Changes to a nanobody against Helix-loop-helix protein 15

The target was Helix-loop-helix protein 15 from Rhabditida, possibly a single domain of it: MLMEDGGLDTTSEEYRKLSKAERRKRRRATPKYRNLHATRERIRVESFNMAFSQLRALLPTLPVEKKLSKIEILRFSIAYISFLDNLLQ

The starting nanobody, numbered sequentially along its chain, was: EVQLVESGGGLVQPGGSLTLSCAASGSTFYIFIAAWYRQAPGKKRELVAGILGIDLGVYADSVKGRFTISRDNAKNSVYLQMNSLRAEDTAVYYCAVVFMPDPQDTHWGQGTLVTVSS

Modelled complex:
């Protein structure tokens, strides 16, 4: 039997007798579903990290080449925004 | 723990020059933001000039072309060069800094008086 839905035979009598919840659980256990979920999680993490990189690029140039942590980027961003707010008054 | 000491204020005639200094005492930290504010009697404190990161300088419109902010990282010090002074520049000038690695607190100096008068 060739596997059709990520290694899940959705045409088998065993599968067709499953409840809706049981079919969902089976689909989510397949290699295809796990790979898709892992890909979506990776994209979400990459998007989060990209946003921090974009935020860091808006901050003034610093004298060291060490990488700022995410909390440092946030705290410096808050200080920078507060300064700009005072400047625009 | 960190203290800012301002100096360089005084009485000067219109058209004259002064250099204000702000020195941070204590452990050496990188200054992320340094700024000079001023407050004239009966007026709100206003931003005069700021330096961000290595060398990004910003200025209030009223002082552009006359004032220059600078820093000396080795001395952990910030300077305001004031040229072509006018009577309306009379104020108490305050240094304010934000340090790495903890930028949450702004540290303020005690103020130094600049009087521009004939």
């Amino acid at each position: 039997m060739l596997m059709e839905d990520g290694g899940l035979d959705t045409t088998s009598e065993e599968y067709r007798k499953l409840s809706k919840a049981e079919r969902r659980k089976r689909r989510r256990a397949t290699p295809k579903y796990r790979n898709l979920h892992a890909t979506r999680e990776r994209i979400r993490v990459e998007s989060f990290n990209m946003a921090f990189s974009q935020l860091r690029a808006l901050l003034p140039t610093l004298p060291v080449e060490k990488k700022l942590s995410k909390i440092e980027i946030l705290r410096f961003s808050i200080a920078y925004i507060s300064f700009l707010d005072n400047l625009l008054q | 723990e960190v203290q800012l000491v301002e100096s360089g204020g005084g009485l000067v005639q219109p058209g004259g020059s002064l250099t204000l200094s702000c020195a941070a005492s204590g452990s050496t930290f990188y200054i992320f933001i340094a700024a000079w504010y001023r407050q004239a009697p009966g007026k709100k404190r206003e931003l005069v000039a700021g330096i961000l990161g290595i060398d990004l300088g910003v200025y209030a419109d009223s002082v552009k072309g006359r004032f220059t902010i600078s820093r000396d990282n080795a001395k952990n010090s910030v300077y305001l060069q004031m040229n072509s002074l006018r009577a309306e520049d009379t104020a108490v000038y305050y240094c304010a800094v934000v340090f790495m690695p903890d930028p949450q607190d702004t540290h303020w100096g005690q103020g130094t008086l600049v009087t521009v008068s004939s």

All structures and binding effects described here were predicted, not measured.

The first variant made the change G53P in CDR2 of the starting nanobody, which served as the initial template. The glycine lightly brushed target P60, T61 and L62. The variant ranked worse and could not be placed reliably on the target. Proline restricts the backbone, so it may have prevented a conformation needed beside this target loop.

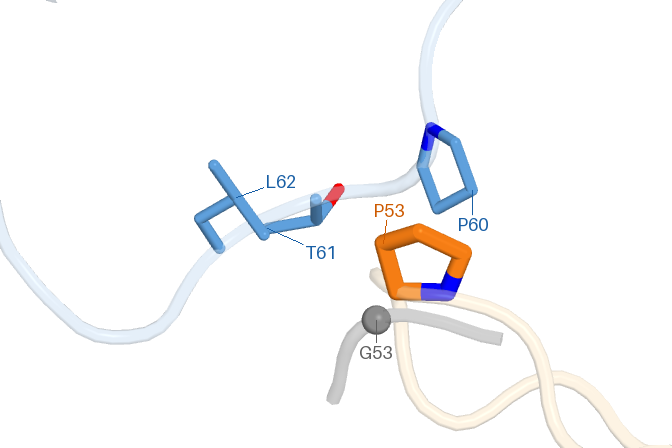
G53P laid onto the template's pose, with the old residue in gray, the new one in orange and target P60, T61 and L62 in blue. The close-ups each come from a single predicted structure, whose polar contacts are dashed; the description keeps to bonds found in a majority of the models.

Q104L replaced a CDR3 glutamine that only grazed target R75. The ranking stayed about the same, and the template was kept. Leucine lay against target R75 and I78, but this added nonpolar contact brought no evident benefit.

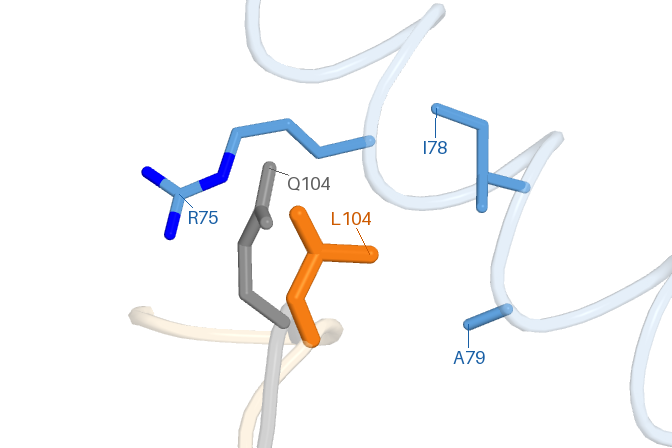
Q104L with target R75, I78 and A79.

G50W put the largest side chain in place of a CDR2 glycine that just reached target F83. This change was expected to reduce affinity. No dependable binding pose emerged, possibly because tryptophan had no room against the target helix.

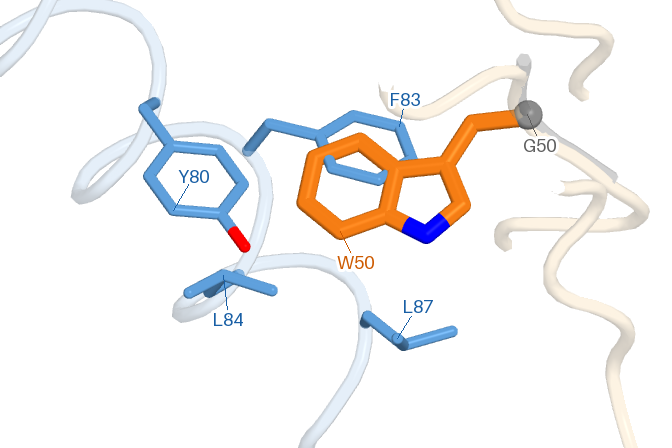
G50W laid onto the template's pose, with target Y80, F83, L84 and L87.

G50S gave the same position, at the edge of target F83, a small polar side chain. It too ranked worse, with an uncertain pose. Since both serine and tryptophan were disfavored, the site probably needed glycine's minimal size or its backbone freedom.

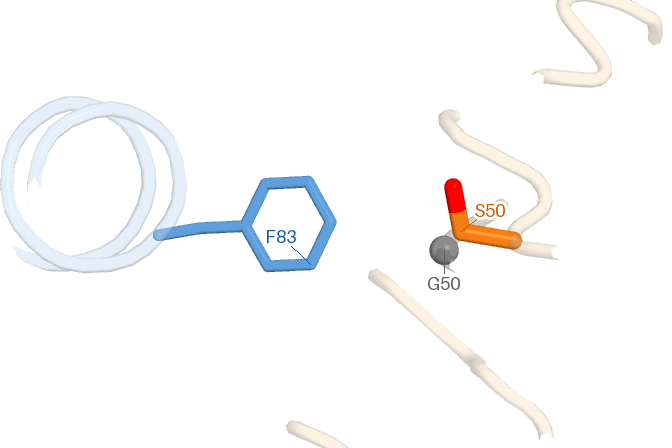
G50S beside target F83.

Y59I changed a CDR2 tyrosine that had no consistent contact with the target. The variant ranked level with the template and was not adopted. Isoleucine made no lasting contact either, which likely explains the neutral result.

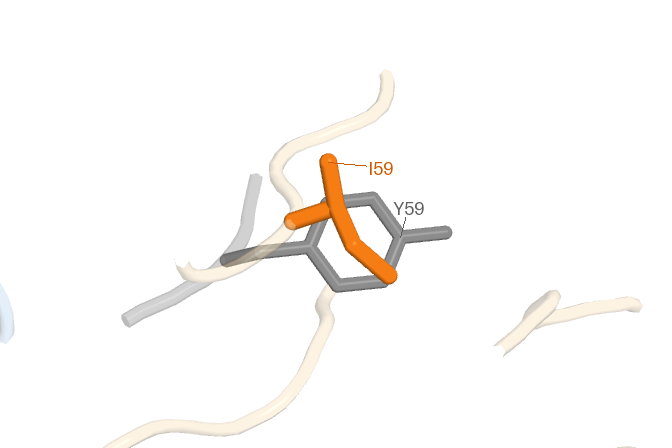
Y59I, with no target residue near enough to draw.

V58M lengthened a CDR2 side chain that rested on target F83. Predicted affinity was essentially unchanged, so valine stayed. Methionine met target L84 and L87 instead, while binder Y30 gained contact with target V64. One set of hydrophobic contacts seemed to have been traded for another of similar value.

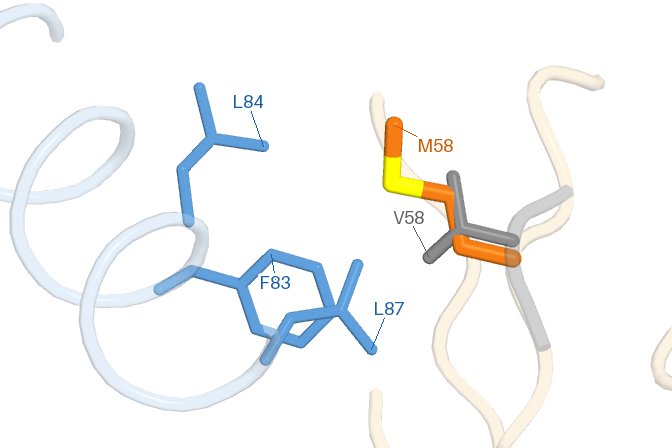
V58M with target F83, L84 and L87.

L52Y altered a CDR2 leucine nestled among target P60, Y80 and F83. Tyrosine was expected to reduce affinity, and the modelled complex was unreliable. Its rigid ring and polar hydroxyl may have been hard to fit into this hydrophobic patch between loop and helix.

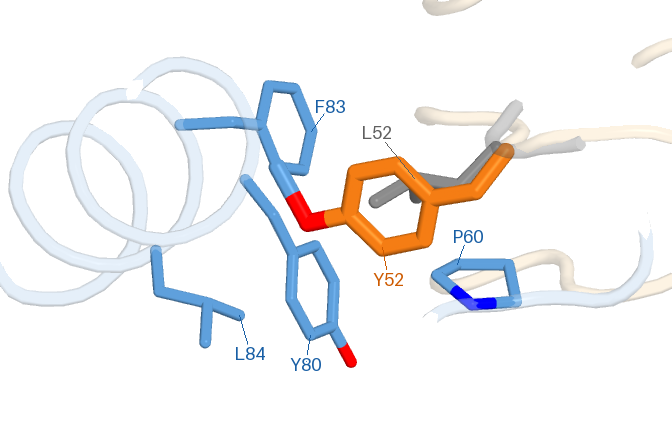
L52Y with target P60, Y80, F83 and L84.

L52N offered the same three target residues an amide of roughly leucine's size. The variant ranked worse and lacked a convincing pose. Bulk was an unlikely cause here. More plausibly, the amide would have lost its hydrogen bonds to water without finding replacements.

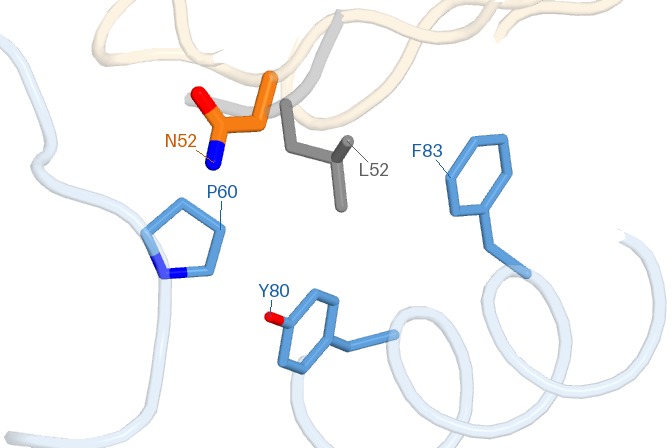
L52N laid onto the template's pose, with target P60, Y80 and F83.

In CDR3, F99N removed a ring that made only glancing contact with target F76. The ranking hardly moved, and the template stood. Asparagine had no persistent target contact, suggesting that the ring had contributed little to the interface.

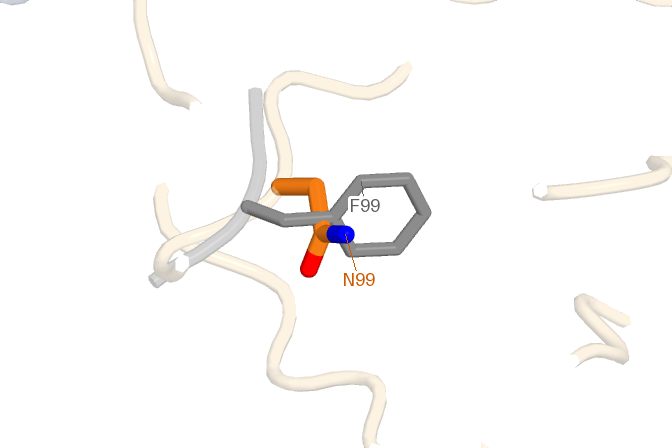
F99N, with no target residue close enough to show.

V58F placed an aromatic ring where binder valine had leaned on target F83. It ranked about the same and was set aside. Phenylalanine touched target L87 instead, and binder Y30 again reached target V64. As with methionine, the position appeared to tolerate a larger hydrophobic residue without profiting from it.

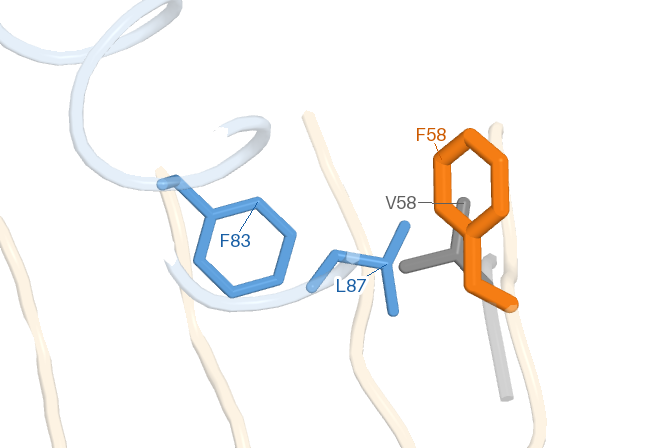
V58F with target F83 and L87.

L52V shortened the leucine lying against target P60, Y80 and F83. This change was expected to enhance affinity, and the variant became the template. Valine kept all three partners, while target P60 gained contact with binder L56 and lost it with binder F32. A smaller side chain that was still hydrophobic may have let CDR2 settle more snugly.

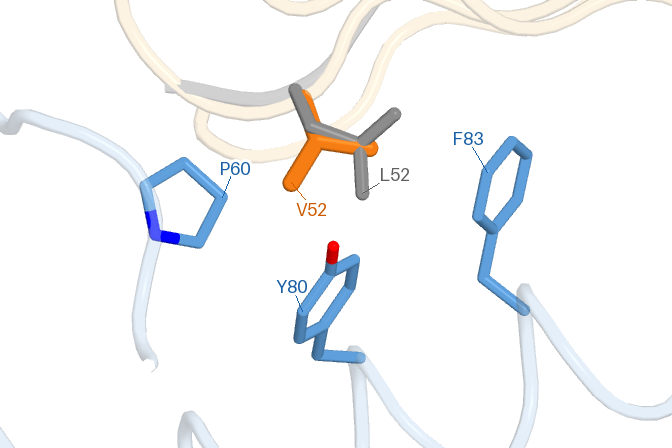
L52V with target P60, Y80 and F83.

V52E then replaced that valine, seated against target P60, Y80 and F83, with a negatively charged residue. The variant ranked far worse than the new template. No trustworthy pose was found, consistent with the high cost of burying a carboxylate among proline and aromatic rings.

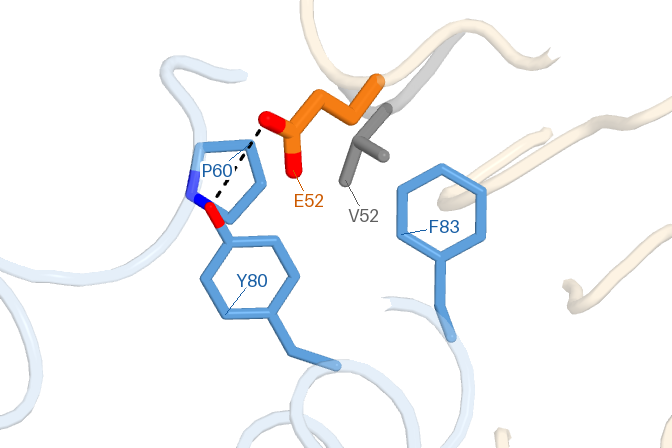
V52E with target P60, Y80 and F83.

Y59D returned to the CDR2 tyrosine, which in this template skimmed target L87. It ranked better and was carried forward, making the template L52V + Y59D. Aspartate touched target L87 just as faintly, so the contacts did not explain the gain. Isoleucine had been neutral here, which might point to an effect of charge, although it was tried on a different template.

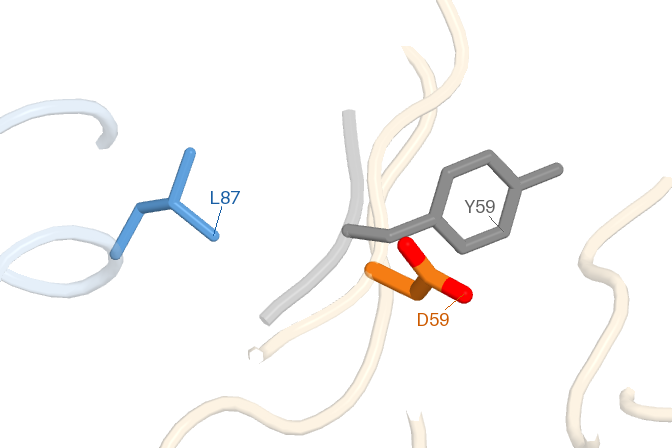
Y59D beside target L87.

F32M exchanged a CDR1 ring, then in contact with target L62, F76 and A79, for a flexible chain. It was expected to reduce affinity. Methionine kept target L62 and F76 but lost A79, and binder M100 lost target L62 and F76. Binder Y30 shifted from target V64 to L62 and K66, and binder V52 gained target F76. The ring had probably helped organize the packing around it.

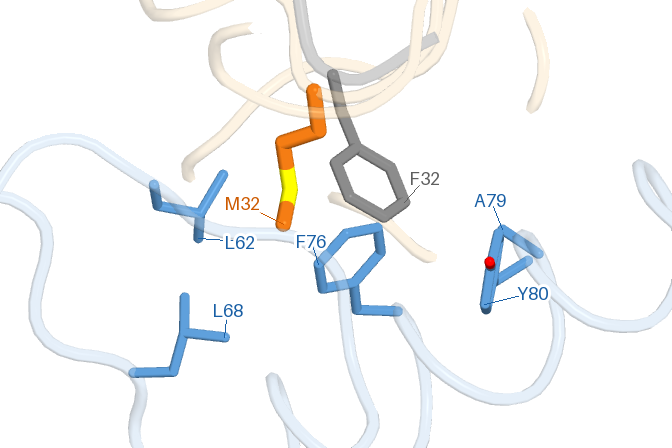
F32M with target L62, L68, F76, A79 and Y80.

P101D changed a CDR3 proline that had no regular contact with the target. The variant ranked better, and the template became L52V + Y59D + P101D. Aspartate also stayed clear of the target, but binder Q104 now hydrogen-bonded to the backbone of target R75, replacing its earlier bond to that residue. Binder R71 in the framework gained target P63, while binder I54 lost target L62. The benefit was probably indirect, perhaps because removing proline let CDR3 adjust.

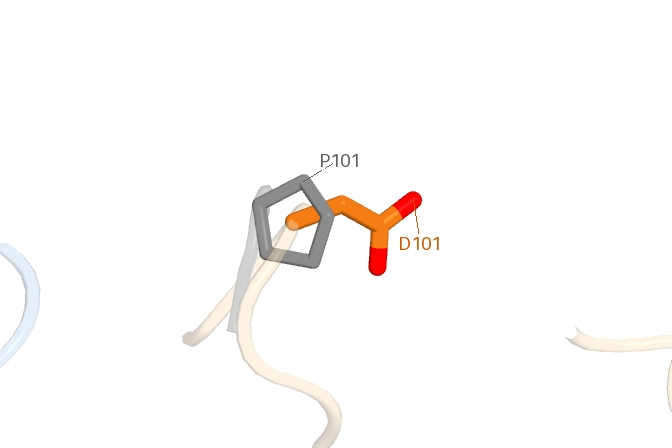
P101D, with no target residue within drawing range.

V58M was tried again on this template, where the valine touched both target F83 and L87. Little change in affinity was expected, and valine was retained. Methionine kept both partners and added target L84, another sign that more contact need not mean a better ranking.

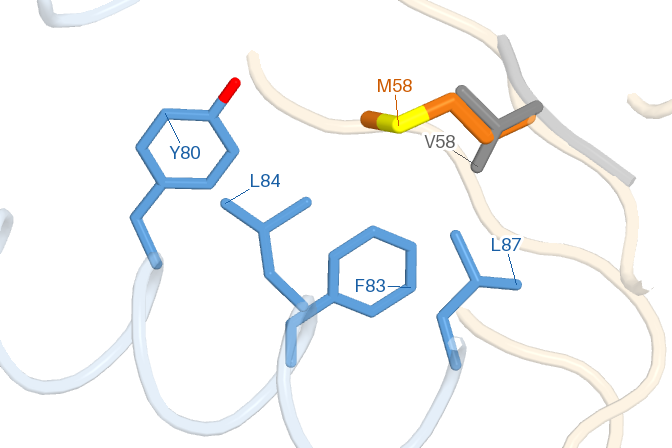
V58M with target Y80, F83, L84 and L87.

V52F put a nonpolar ring where binder valine met target P60, Y80 and F83. It ranked worse. Phenylalanine kept those contacts and reached target L84, but target F83 lost binder L47 and V58 and met binder Y37 and V98 instead. The extra bulk seemed to have shifted the helix into a less favorable fit.

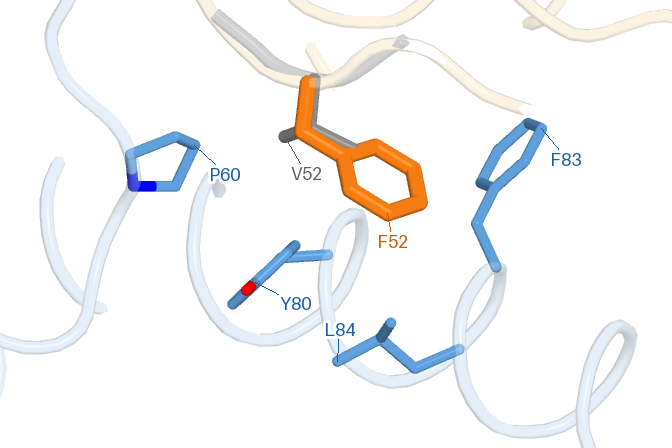
V52F with target P60, Y80, F83 and L84.

F32M was repeated on the current template, in which the phenylalanine lay against target L62 and F76. This time it was expected to reduce affinity greatly. Methionine held only target F76, binder M100 lost target P63 and F76, and binder R71 lost target P63. New contacts from binder V52 to target F76 and from binder I54 to target L62 did not compensate. Binder M100 lost contacts in both F32M variants, supporting the idea that the ring braced its neighbors.

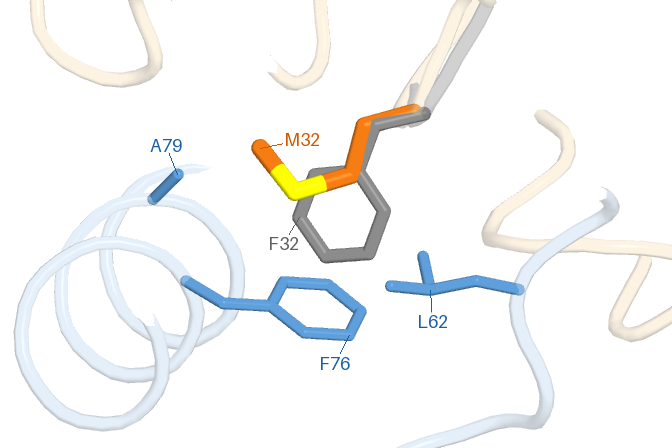
F32M with target L62, F76 and A79.

The best design overall was L52V + Y59D + P101D, which ranked far better than the start and had a confidently predicted interface. Its sequence was: EVQLVESGGGLVQPGGSLTLSCAASGSTFYIFIAAWYRQAPGKKRELVAGIVGIDLGVDADSVKGRFTISRDNAKNSVYLQMNSLRAEDTAVYYCAVVFMDDPQDTHWGQGTLVTVSS

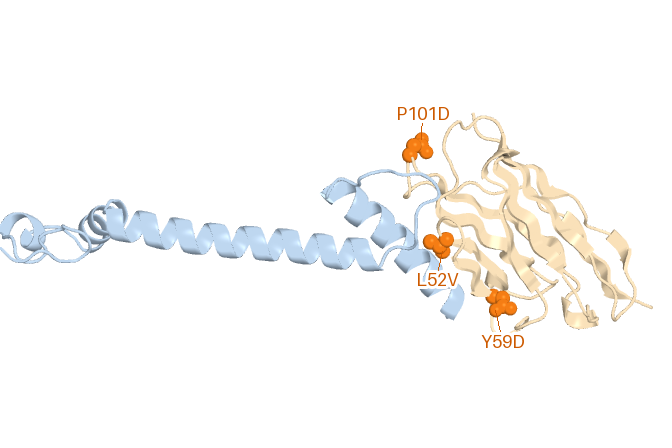
The final complex, with the target in pale blue, the binder in pale orange and the side chains that differ from the start as orange spheres.

Taken together, the predictions favored a largely hydrophobic binder surface covering both the target's P60 to V64 loop and its helical stretch from R75 to L87. Binder I33, A35, L47, V52 and V58 surrounded target F83, while V52 and L56 bridged target P60 and Y80. Binder F32 and M100 covered target L62 and F76, binder P103 lay against target R75 and F76, and binder Y30, I54 and R71 met target P63. Hydrogen bonds joined the backbones of binder I54 and target T61, binder Y37 to target N86, and binder Q104 to the backbone of target R75.

At the binder positions tested, the predictions favored a compact hydrophobic residue at 52, with valine the best of those tried, an aromatic ring over methionine at 32, and glycine at 50 and 53. Aspartate was favored at 59 and 101 despite little or no direct contact. Position 58 accepted several hydrophobic side chains, and the single changes at 99 and 104 made little difference. The changes to avoid were aromatic, polar or charged residues at 52, a side chain at 50, proline at 53 and loss of the ring at 32.